Side-chain changes in a minibinder against a Pedobacter F5/8 type C domain-containing protein

The target was an F5/8 type C domain-containing protein from Pedobacter, possibly a single domain of it. Its site consisted mainly of strands and loops presenting hydrophobic side chains, accessible backbone and several charged groups.

Target sequence: MKLKNINKVKHVAGLFVLLTSLIACSKMDATYVDFIKKGSITYVGTPDSLKVYPGKNRLKLEWLISDPTATRAQIYWNNKSDSLNIPVVVDPVTKKMTVWLNNLREGSYSFQITFYDKDNNRSVVSNTIGRVYGDNYVNTLLTRPVKSAIFRNDSLVVTWGAADLTVVATELNYNDKNGQLHTAITPPSEIVTKFPNYSMAAYGTFQYRSLYVPDSLAIDTFYTPYQTVKVTGPPIDYVRTAWTASETDYDLTNPRMPKNVLDGVQGTIWHMDKVKGYPQQMTVDMKTENLVNGFFYNQRTALDGPVKLVELLSSNDGVTWKSLGAYTFENIGTKQYLELLEPSTFRYFRLIVRSDYKNGTATALAELGTYRR

Starting binder, a two-helix design of 64 residues: MDRELAFRIELIAGLLERLEEEMEETDDPEEREEIKRLREILERALEAMLRQWEREERRRRRRR

This is the structural model for those sequences.
Amino acid sequence: MKLKNINKVKHVAGLFVLLTSLIACSKMDATYVDFIKKGSITYVGTPDSLKVYPGKNRLKLEWLISDPTATRAQIYWNNKSDSLNIPVVVDPVTKKMTVWLNNLREGSYSFQITFYDKDNNRSVVSNTIGRVYGDNYVNTLLTRPVKSAIFRNDSLVVTWGAADLTVVATELNYNDKNGQLHTAITPPSEIVTKFPNYSMAAYGTFQYRSLYVPDSLAIDTFYTPYQTVKVTGPPIDYVRTAWTASETDYDLTNPRMPKNVLDGVQGTIWHMDKVKGYPQQMTVDMKTENLVNGFFYNQRTALDGPVKLVELLSSNDGVTWKSLGAYTFENIGTKQYLELLEPSTFRYFRLIVRSDYKNGTATALAELGTYRR
Amino acid sequence: MDRELAFRIELIAGLLERLEEEMEETDDPEEREEIKRLREILERALEAMLRQWEREERRRRRRR
């Protein structure tokens, strides 16, 4: 009887030690769990690949949503004075979420974005910067420069200036000889563009504009206003056989009259008055009012200090004179053309010579006339 | 590749991709036609730039 009671006491003591050990472990687990709950925060995963796509008075935000527990997004901008709270809707294939912000004023924006789960646990705040373009940006844009636009061999030939780095195309509207409207596209890398079958007779101008993409993530494009360009045709010289010239400012010791510039012979010259000095002038009566795009001239063949600085004047009555501007004649013996800033209609013109290429008091001129385009 | 040429190719290629996405998102016939017209402009410009790139690449290989 006493040996059975000793084994019962050993089992009861072993059970008591085991029970007290279990109670102590349970107490530590409860304390540890309470500490973890008080000191731990559940975070929603931060989205990957946040991109901002700038547009015209709008932008697009785009994320890769890697945490499947995210259910809504809170978006702040303008120092948190503006906000959007939206459900997370993810494309099941791409895992992308996109948000459009429309009706934005042009400028730079700072965004603060936080994601939440169903239990209102939140992500770390994401910060990003975005740009919105608008009318202020458009008003700074320059249409690609035209260096020249000429009609040659049935074609419009345009020589371009350098395009801004963000110009992606230049658009040109013209009509062909059959009256068909064409919209031509010129890339910014192309320096010379040829447009075949151009109707010069019907259309002496064309309109064009440049297309801008402001940055690498842009979602909108921007046209400059249309610019009108006058096409330069080949010069058509007026016939001079009926014209008369003044008998002014010629060398009295060996008379070679101003009328010699009208005869089509480079060997015959107007020699200015060796005594008078500059300015020296001549007047031409074209006998009719002509539309003039410019003047042509030839220097004397010898090129011995020929005409340099001149002024051109026009008149319809031979009494009242209007300036057509000042020009420098080239020191070259070949026929030269001077384009007026604007075409002008007149009957009389006057050449005032103000200097020569050898700083003398007089020189000579071989030919002078007018042309239209 | 010329740095300006490479930059413009990236501008156009990126925008063409985004226009394709926008086309998939809209059913408005007028908006779809506008996107199509813009894509045609950009594709023509891109083709010309790629031809220029190929010409420059051939010139560089000849000088090697």

All structures and outcomes were computed rather than measured, with effects on binding inferred from models of the complex. Each round changed binder residues in the running best, initially the starting design, and was compared with it.

Round 1. Changing arginine 8 to tyrosine, arginine 18 to lysine and alanine 45 to phenylalanine was predicted to be very harmful. On the first helix, Arg8 had hydrogen-bonded to the target backbone at Ala163, Asp164, Leu165 and Val167, and Arg18 at Ser216 and Ala218. Neither replacement offered arginine's spread of hydrogen-bond donors, and Phe45, on the second helix, may have crowded the interface. The variant could not be placed reliably, so these explanations remained inferences.

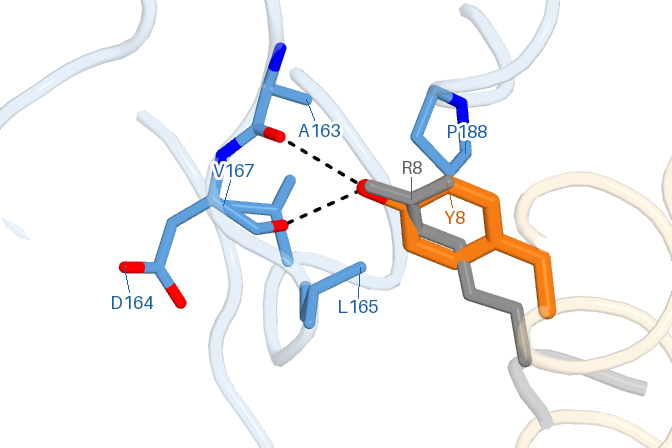
Binder arginine 8 (gray) to tyrosine (orange), with target Ala163, Asp164, Leu165, Val167 and Pro188 in blue. In every panel, a dashed line is a polar contact in that particular model; the discussion ignores those that don't recur across predictions.

Round 2. With arginine 18 to valine and alanine 45 to valine, the modelled interface deteriorated sharply. Val18 lay against target Tyr53, Leu217 and Ile219 but could not make arginine's bonds to the backbone. Val45 pressed on target Pro187, which alanine had only grazed, and binder Leu15 lost contact with target Ile219. Nonpolar contact apparently did not replace the hydrogen bonds, although bulk at position 45 may also have mattered.

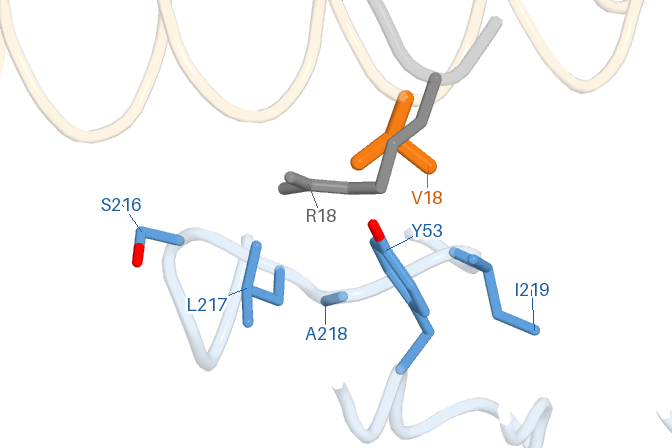
Arginine 18 to valine, with target Tyr53 and Ser216 through Ile219.

Round 3. A variant carrying leucine 38 to tyrosine and isoleucine 41 to leucine greatly underperformed in silico. On the second helix, Tyr38 traded packing against target Thr221 for contact with Leu211 and hydrogen bonds to Glu171 and Tyr223, while Leu41 still met target Ile185. Binder Leu15, however, lost target Val213. The large ring may have shifted the binder, at a cost its new bonds did not repay.

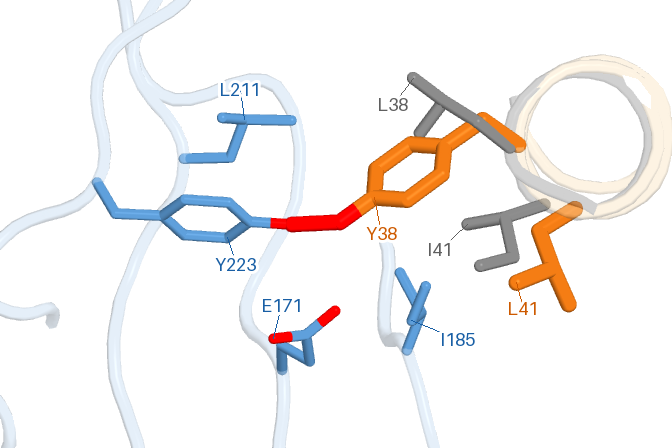
Isoleucine 41 to leucine and leucine 38 to tyrosine, with the old binder overlaid on the new pose beside target Glu171, Ile185, Leu211 and Tyr223.

Round 4. Leucine 11 to phenylalanine, leucine 15 to phenylalanine and glutamate 21 to lysine left predicted affinity about the same. Phe11 kept target Val168, Asp215 and Ser216 and added Val213, while Phe15 kept Val213 and exchanged Ile219 for Thr221, suggesting room for rings here. Position 21 swapped one like-charged target neighbor, Glu62, for another, Lys96, and binder Glu22 lost its salt bridge to target Arg58. The starting design remained the running best.

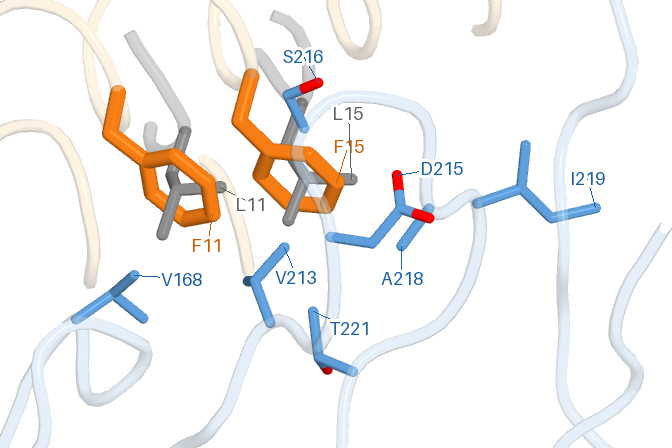
Leucines 11 and 15 to phenylalanine, with target residues including Val168, Val213, Ile219 and Thr221.

Round 5. Leucine 15 to glutamate with alanine 45 to tyrosine was computed to be strongly unfavorable. No dependable binding arrangement emerged. Leu15 had rested on target Val213 and Ile219, where a carboxylate would probably be costly to bury. Ala45 had faced target Val168, Ala169 and Pro187, perhaps too closely to admit a ring. Either change could have been responsible.

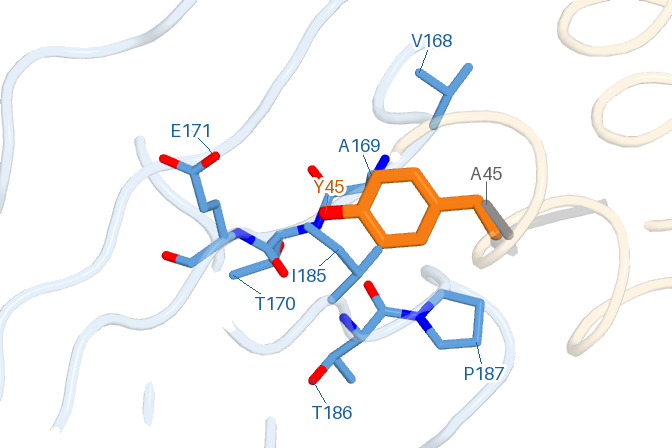
Alanine 45 to tyrosine, superimposed on the earlier design's pose near target Val168, Ala169 and Pro187.

Round 6. The modelled interface improved with phenylalanine 7 to tyrosine, glutamate 22 to glutamine and glutamine 52 to threonine. Tyr7 preserved the ring contact with target Leu165. Neutral Gln22 gave up the salt bridge to target Arg58 and lay against Trp100, while the shorter Thr52 lost a hydrogen bond to target Ser189. These contacts did not explain the gain. All three changes entered the running best.

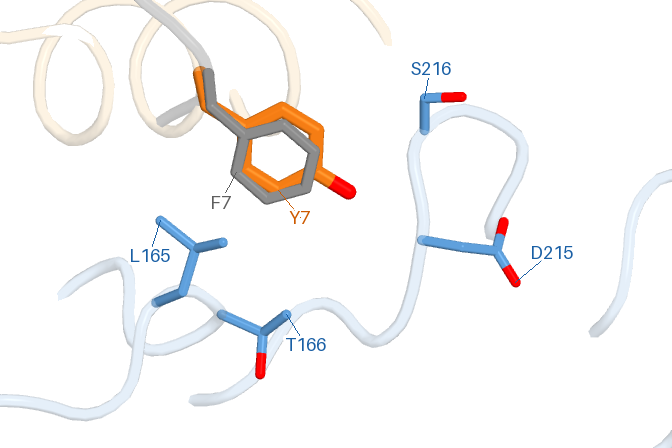
Phenylalanine 7 to tyrosine, with target Leu165, Thr166, Asp215 and Ser216.

Round 7. Predicted affinity was much lower after changing tyrosine 7 to leucine, glutamate 10 to arginine and isoleucine 41 to glutamate. The binder's placement became uncertain. Previously, Tyr7 had covered target Leu165, Ile41 had covered target Ile185, and Glu10 had only brushed target Ser216. Putting a charge against Ile185 was a plausible cause, but could not be separated from the other changes.

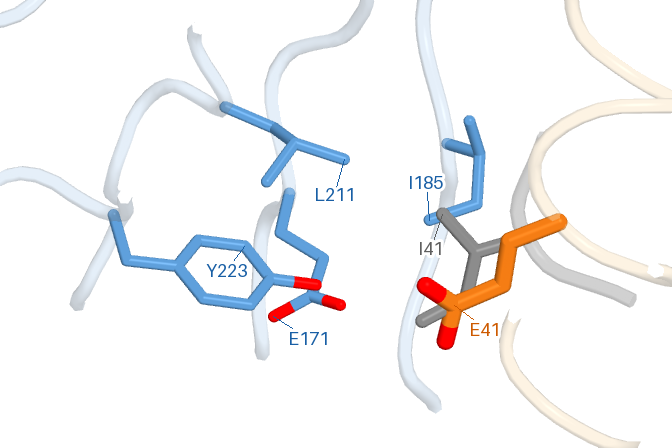
Isoleucine 41 to glutamate, superimposed on the earlier design's pose with target Glu171, Ile185, Leu211 and Tyr223.

Round 8. Glutamate 4 to arginine, leucine 15 to proline and arginine 37 to glutamate were together predicted to be highly harmful. Position 4 still met target Leu165, and position 37 had no stable partner before or after. Pro15 lost leucine's packing against target Val213, Ile219 and Thr221, and binder Leu11 and Leu38 also lost packing. Proline, which lacks a backbone amide hydrogen, probably disturbed the first helix as well.

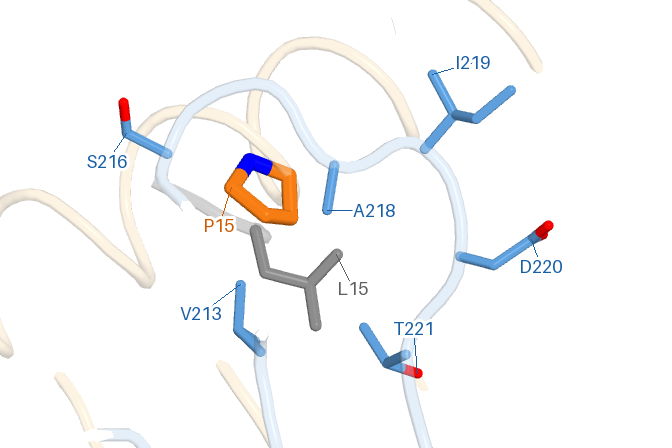
Leucine 15 to proline, with target residues including Val213, Ile219 and Thr221.

Round 9. The combination of arginine 18 to lysine and alanine 48 to tyrosine underperformed in silico. Lys18 gained a hydrogen bond to target Tyr53 and a salt bridge to target Glu62, but approached the like-charged Lys96 and lost the backbone bonds to Ser216 and Ala218. Tyr48 contacted target Pro187, as alanine had. This suggested that position 18 needed arginine's hydrogen-bonding geometry beyond its charge, although Tyr48 may have contributed.

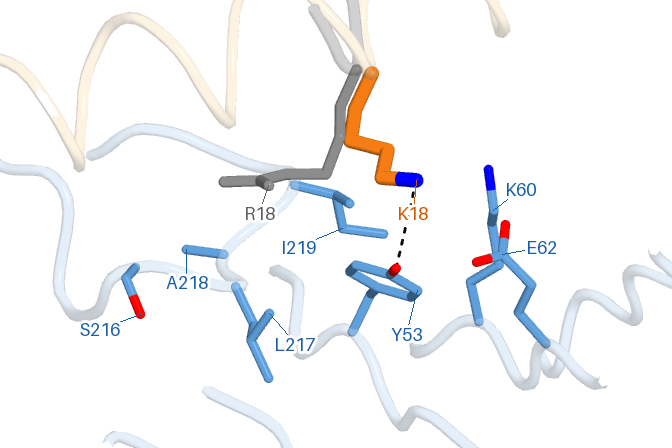
Arginine 18 to lysine, with target residues including Tyr53, Glu62, Ser216 and Ala218.

Round 10. Changing leucine 15 to methionine and alanine 48 to arginine was computed to be favorable. Flexible Met15 retained target Val213, Ile219 and Thr221 and also reached Asp220. Arg48 kept target Pro187 while adding a salt bridge to Glu190 and a hydrogen bond to the Ile185 backbone. Elsewhere, binder Arg37 paired with target Glu171 and binder Gln22 bonded to the target backbone at Ile219, although binder Leu38 and Met49 lost some packing. The longer reach of either new side chain may have helped, and both were carried forward.

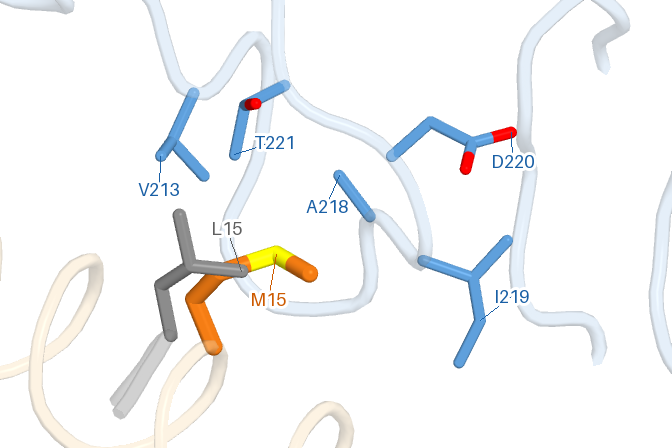
Leucine 15 to methionine, with target Val213 and Ala218 through Thr221.

Round 11. Arginine 37 to histidine and arginine 44 to isoleucine were predicted to be harmless, without being helpful. The shorter His37 lost the salt bridge to target Glu171 and a hydrogen bond to Tyr223, but also removed a positive charge from beside target Arg209, a possible compensation. Ile44 lay against target Ile185, as arginine had. Neither change was kept.

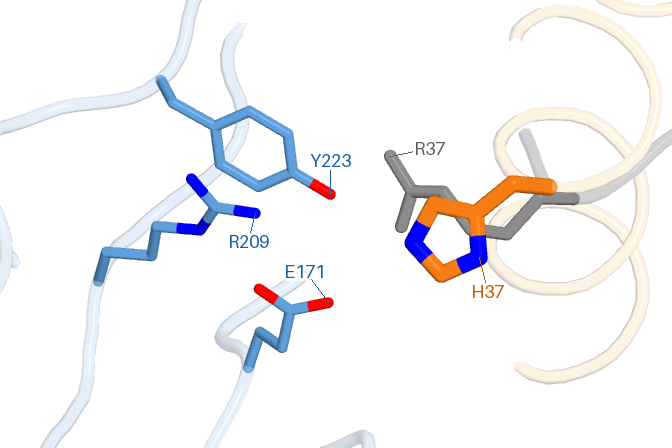
Arginine 37 to histidine, with target Glu171, Arg209 and Tyr223.

Round 12. After glutamate 4 to lysine and methionine 15 to arginine, predicted affinity was essentially unchanged. Lys4 stayed on target Leu165. Arg15 packed along target Val213, Ile219 and Asp220 and hydrogen-bonded to Thr221 and the Ile219 backbone, its aliphatic stem apparently standing in for methionine. Binder Arg8 and Arg18 lost backbone bonds to target Val167 and Ala218, respectively, perhaps offsetting the gains. The running best was retained.

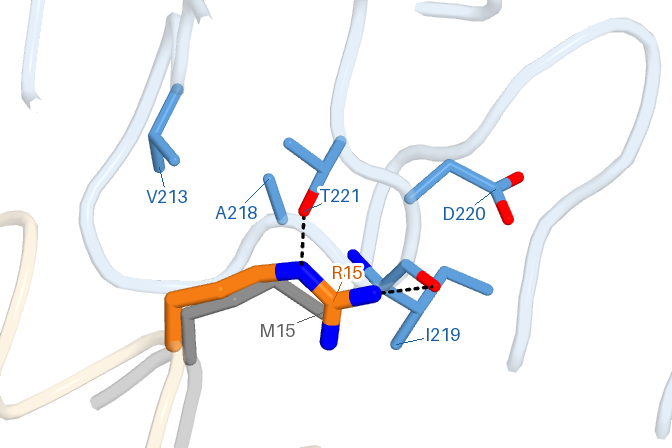
Methionine 15 to arginine, with target Val213 and Ala218 through Thr221.

Round 13. Glutamate 4 to arginine, glutamate 33 to alanine and arginine 37 to histidine were computed to be neutral overall. Arg4 maintained contact with target Leu165 despite the charge reversal, and position 33 had no lasting target contact. His37 again gave up the bonds to target Glu171 and Tyr223, supporting the inference that they added little on balance. The changes were not adopted.

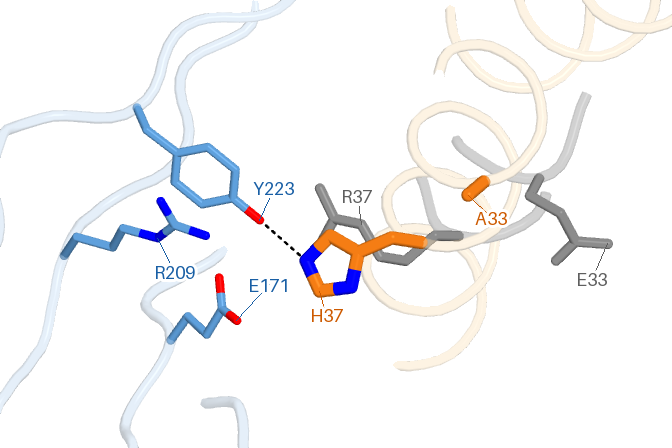
Arginine 37 to histidine and glutamate 33 to alanine, with target Glu171, Arg209 and Tyr223.

Round 14. A variant with leucine 38 to aspartate, arginine 44 to isoleucine and arginine 51 to lysine roughly matched the running best in silico. Leu38 had by then only skimmed the target. Asp38 hydrogen-bonded to target Thr221 and Tyr223, but binder Arg37 lost its bonds to Glu171 and Tyr223, a seemingly even exchange. Ile44 remained on target Ile185, and position 51 stayed without a steady partner. The variant was set aside.

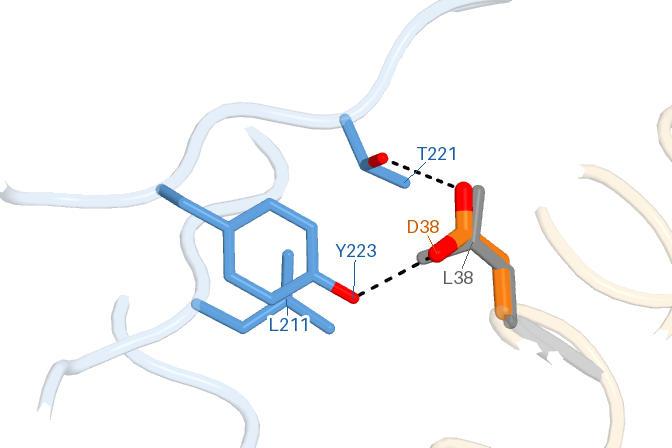
Leucine 38 to aspartate, with target Leu211, Thr221 and Tyr223.

Round 15. The modelled interface neither improved nor deteriorated appreciably with glutamate 43 to aspartate and arginine 44 to lysine. Both changes conserved charge. Asp43 made only glancing contact with target Lys2 and Ile6, where glutamate had no stable contact, and Lys44 preserved the packing against target Ile185. Neither was carried forward.

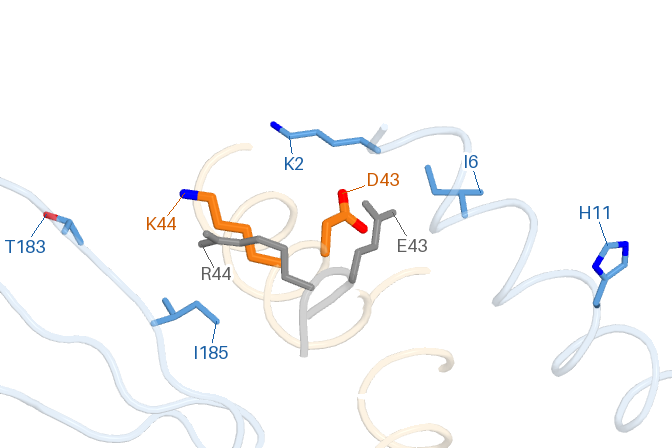
Arginine 44 to lysine and glutamate 43 to aspartate, with target residues including Lys2, Ile6 and Ile185.

Round 16. Alanine 13 to isoleucine, leucine 42 to phenylalanine and arginine 44 to glutamate made little difference to predicted affinity. Binder position 13 lost an already marginal contact. Phe42 kept target Val168 and reached Thr221, which binder Met15 ceased to contact, so packing seemed largely redistributed. Glu44 still lay against target Ile185, suggesting that this contact relied on side-chain carbons more than charge. The running best stood.

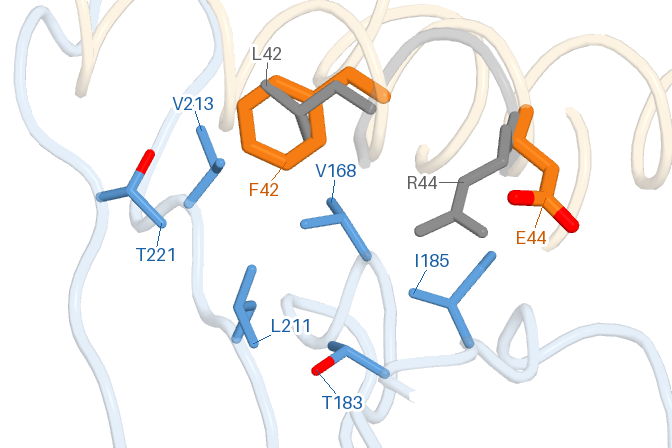
Leucine 42 to phenylalanine and arginine 44 to glutamate, with target residues including Val168, Ile185 and Thr221.

Round 17. Changing tyrosine 7 to histidine and leucine 38 to threonine was predicted to be harmless but brought no clear gain. His7 supplied another flat ring against target Leu165, and Thr38, like the leucine before it, scarcely reached target Thr221. These changes were not kept.

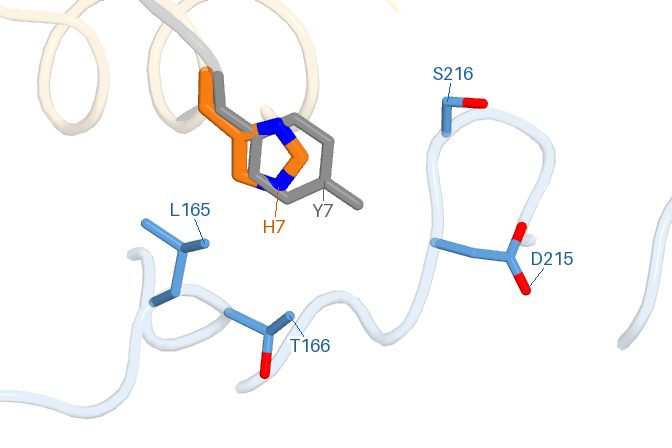
Tyrosine 7 to histidine, with target Leu165, Thr166, Asp215 and Ser216.

The best design overall came from round 10 and far outperformed the starting design in silico, with a confidently predicted interface. It differed from the start at Tyr7, Met15, Gln22, Arg48 and Thr52.

Final sequence: MDRELAYRIELIAGMLERLEEQMEETDDPEEREEIKRLREILERALERMLRTWEREERRRRRRR

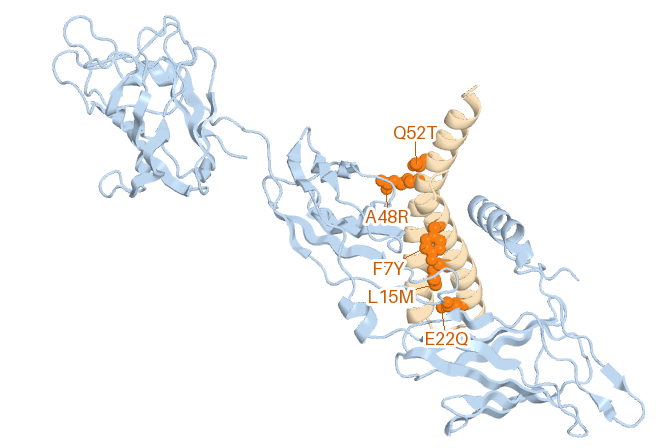
The final complex, with the target pale blue, the binder pale orange and side chains differing from the start as orange spheres.

For this target, the predictions favored a first helix with arginines at positions 8 and 18 bonding to the backbone of target loops. They also favored a ring at 7 against target Leu165, hydrophobic residues at 11 and 12 against Val168, and a side chain at 15 with ample nonpolar surface for Val213. Methionine filled that place in the best design, and arginine was tolerated. On the second helix, they favored isoleucine at 41 against target Ile185, a hydrophobic residue at 42, alanine at 45, and arginine at 48 reaching target Glu190. Binder positions 4 and 44 accepted either charge, 37 accepted histidine, and 38 accepted small polar residues.

The predictions argued against replacing binder Arg8, Arg18 or Ile41, enlarging Ala45, and placing proline or glutamate at 15 or tyrosine at 38. Because every round combined changes, each of these preferences was an inference. In general, the favored designs added contacts while preserving the existing backbone hydrogen bonds and central hydrophobic packing.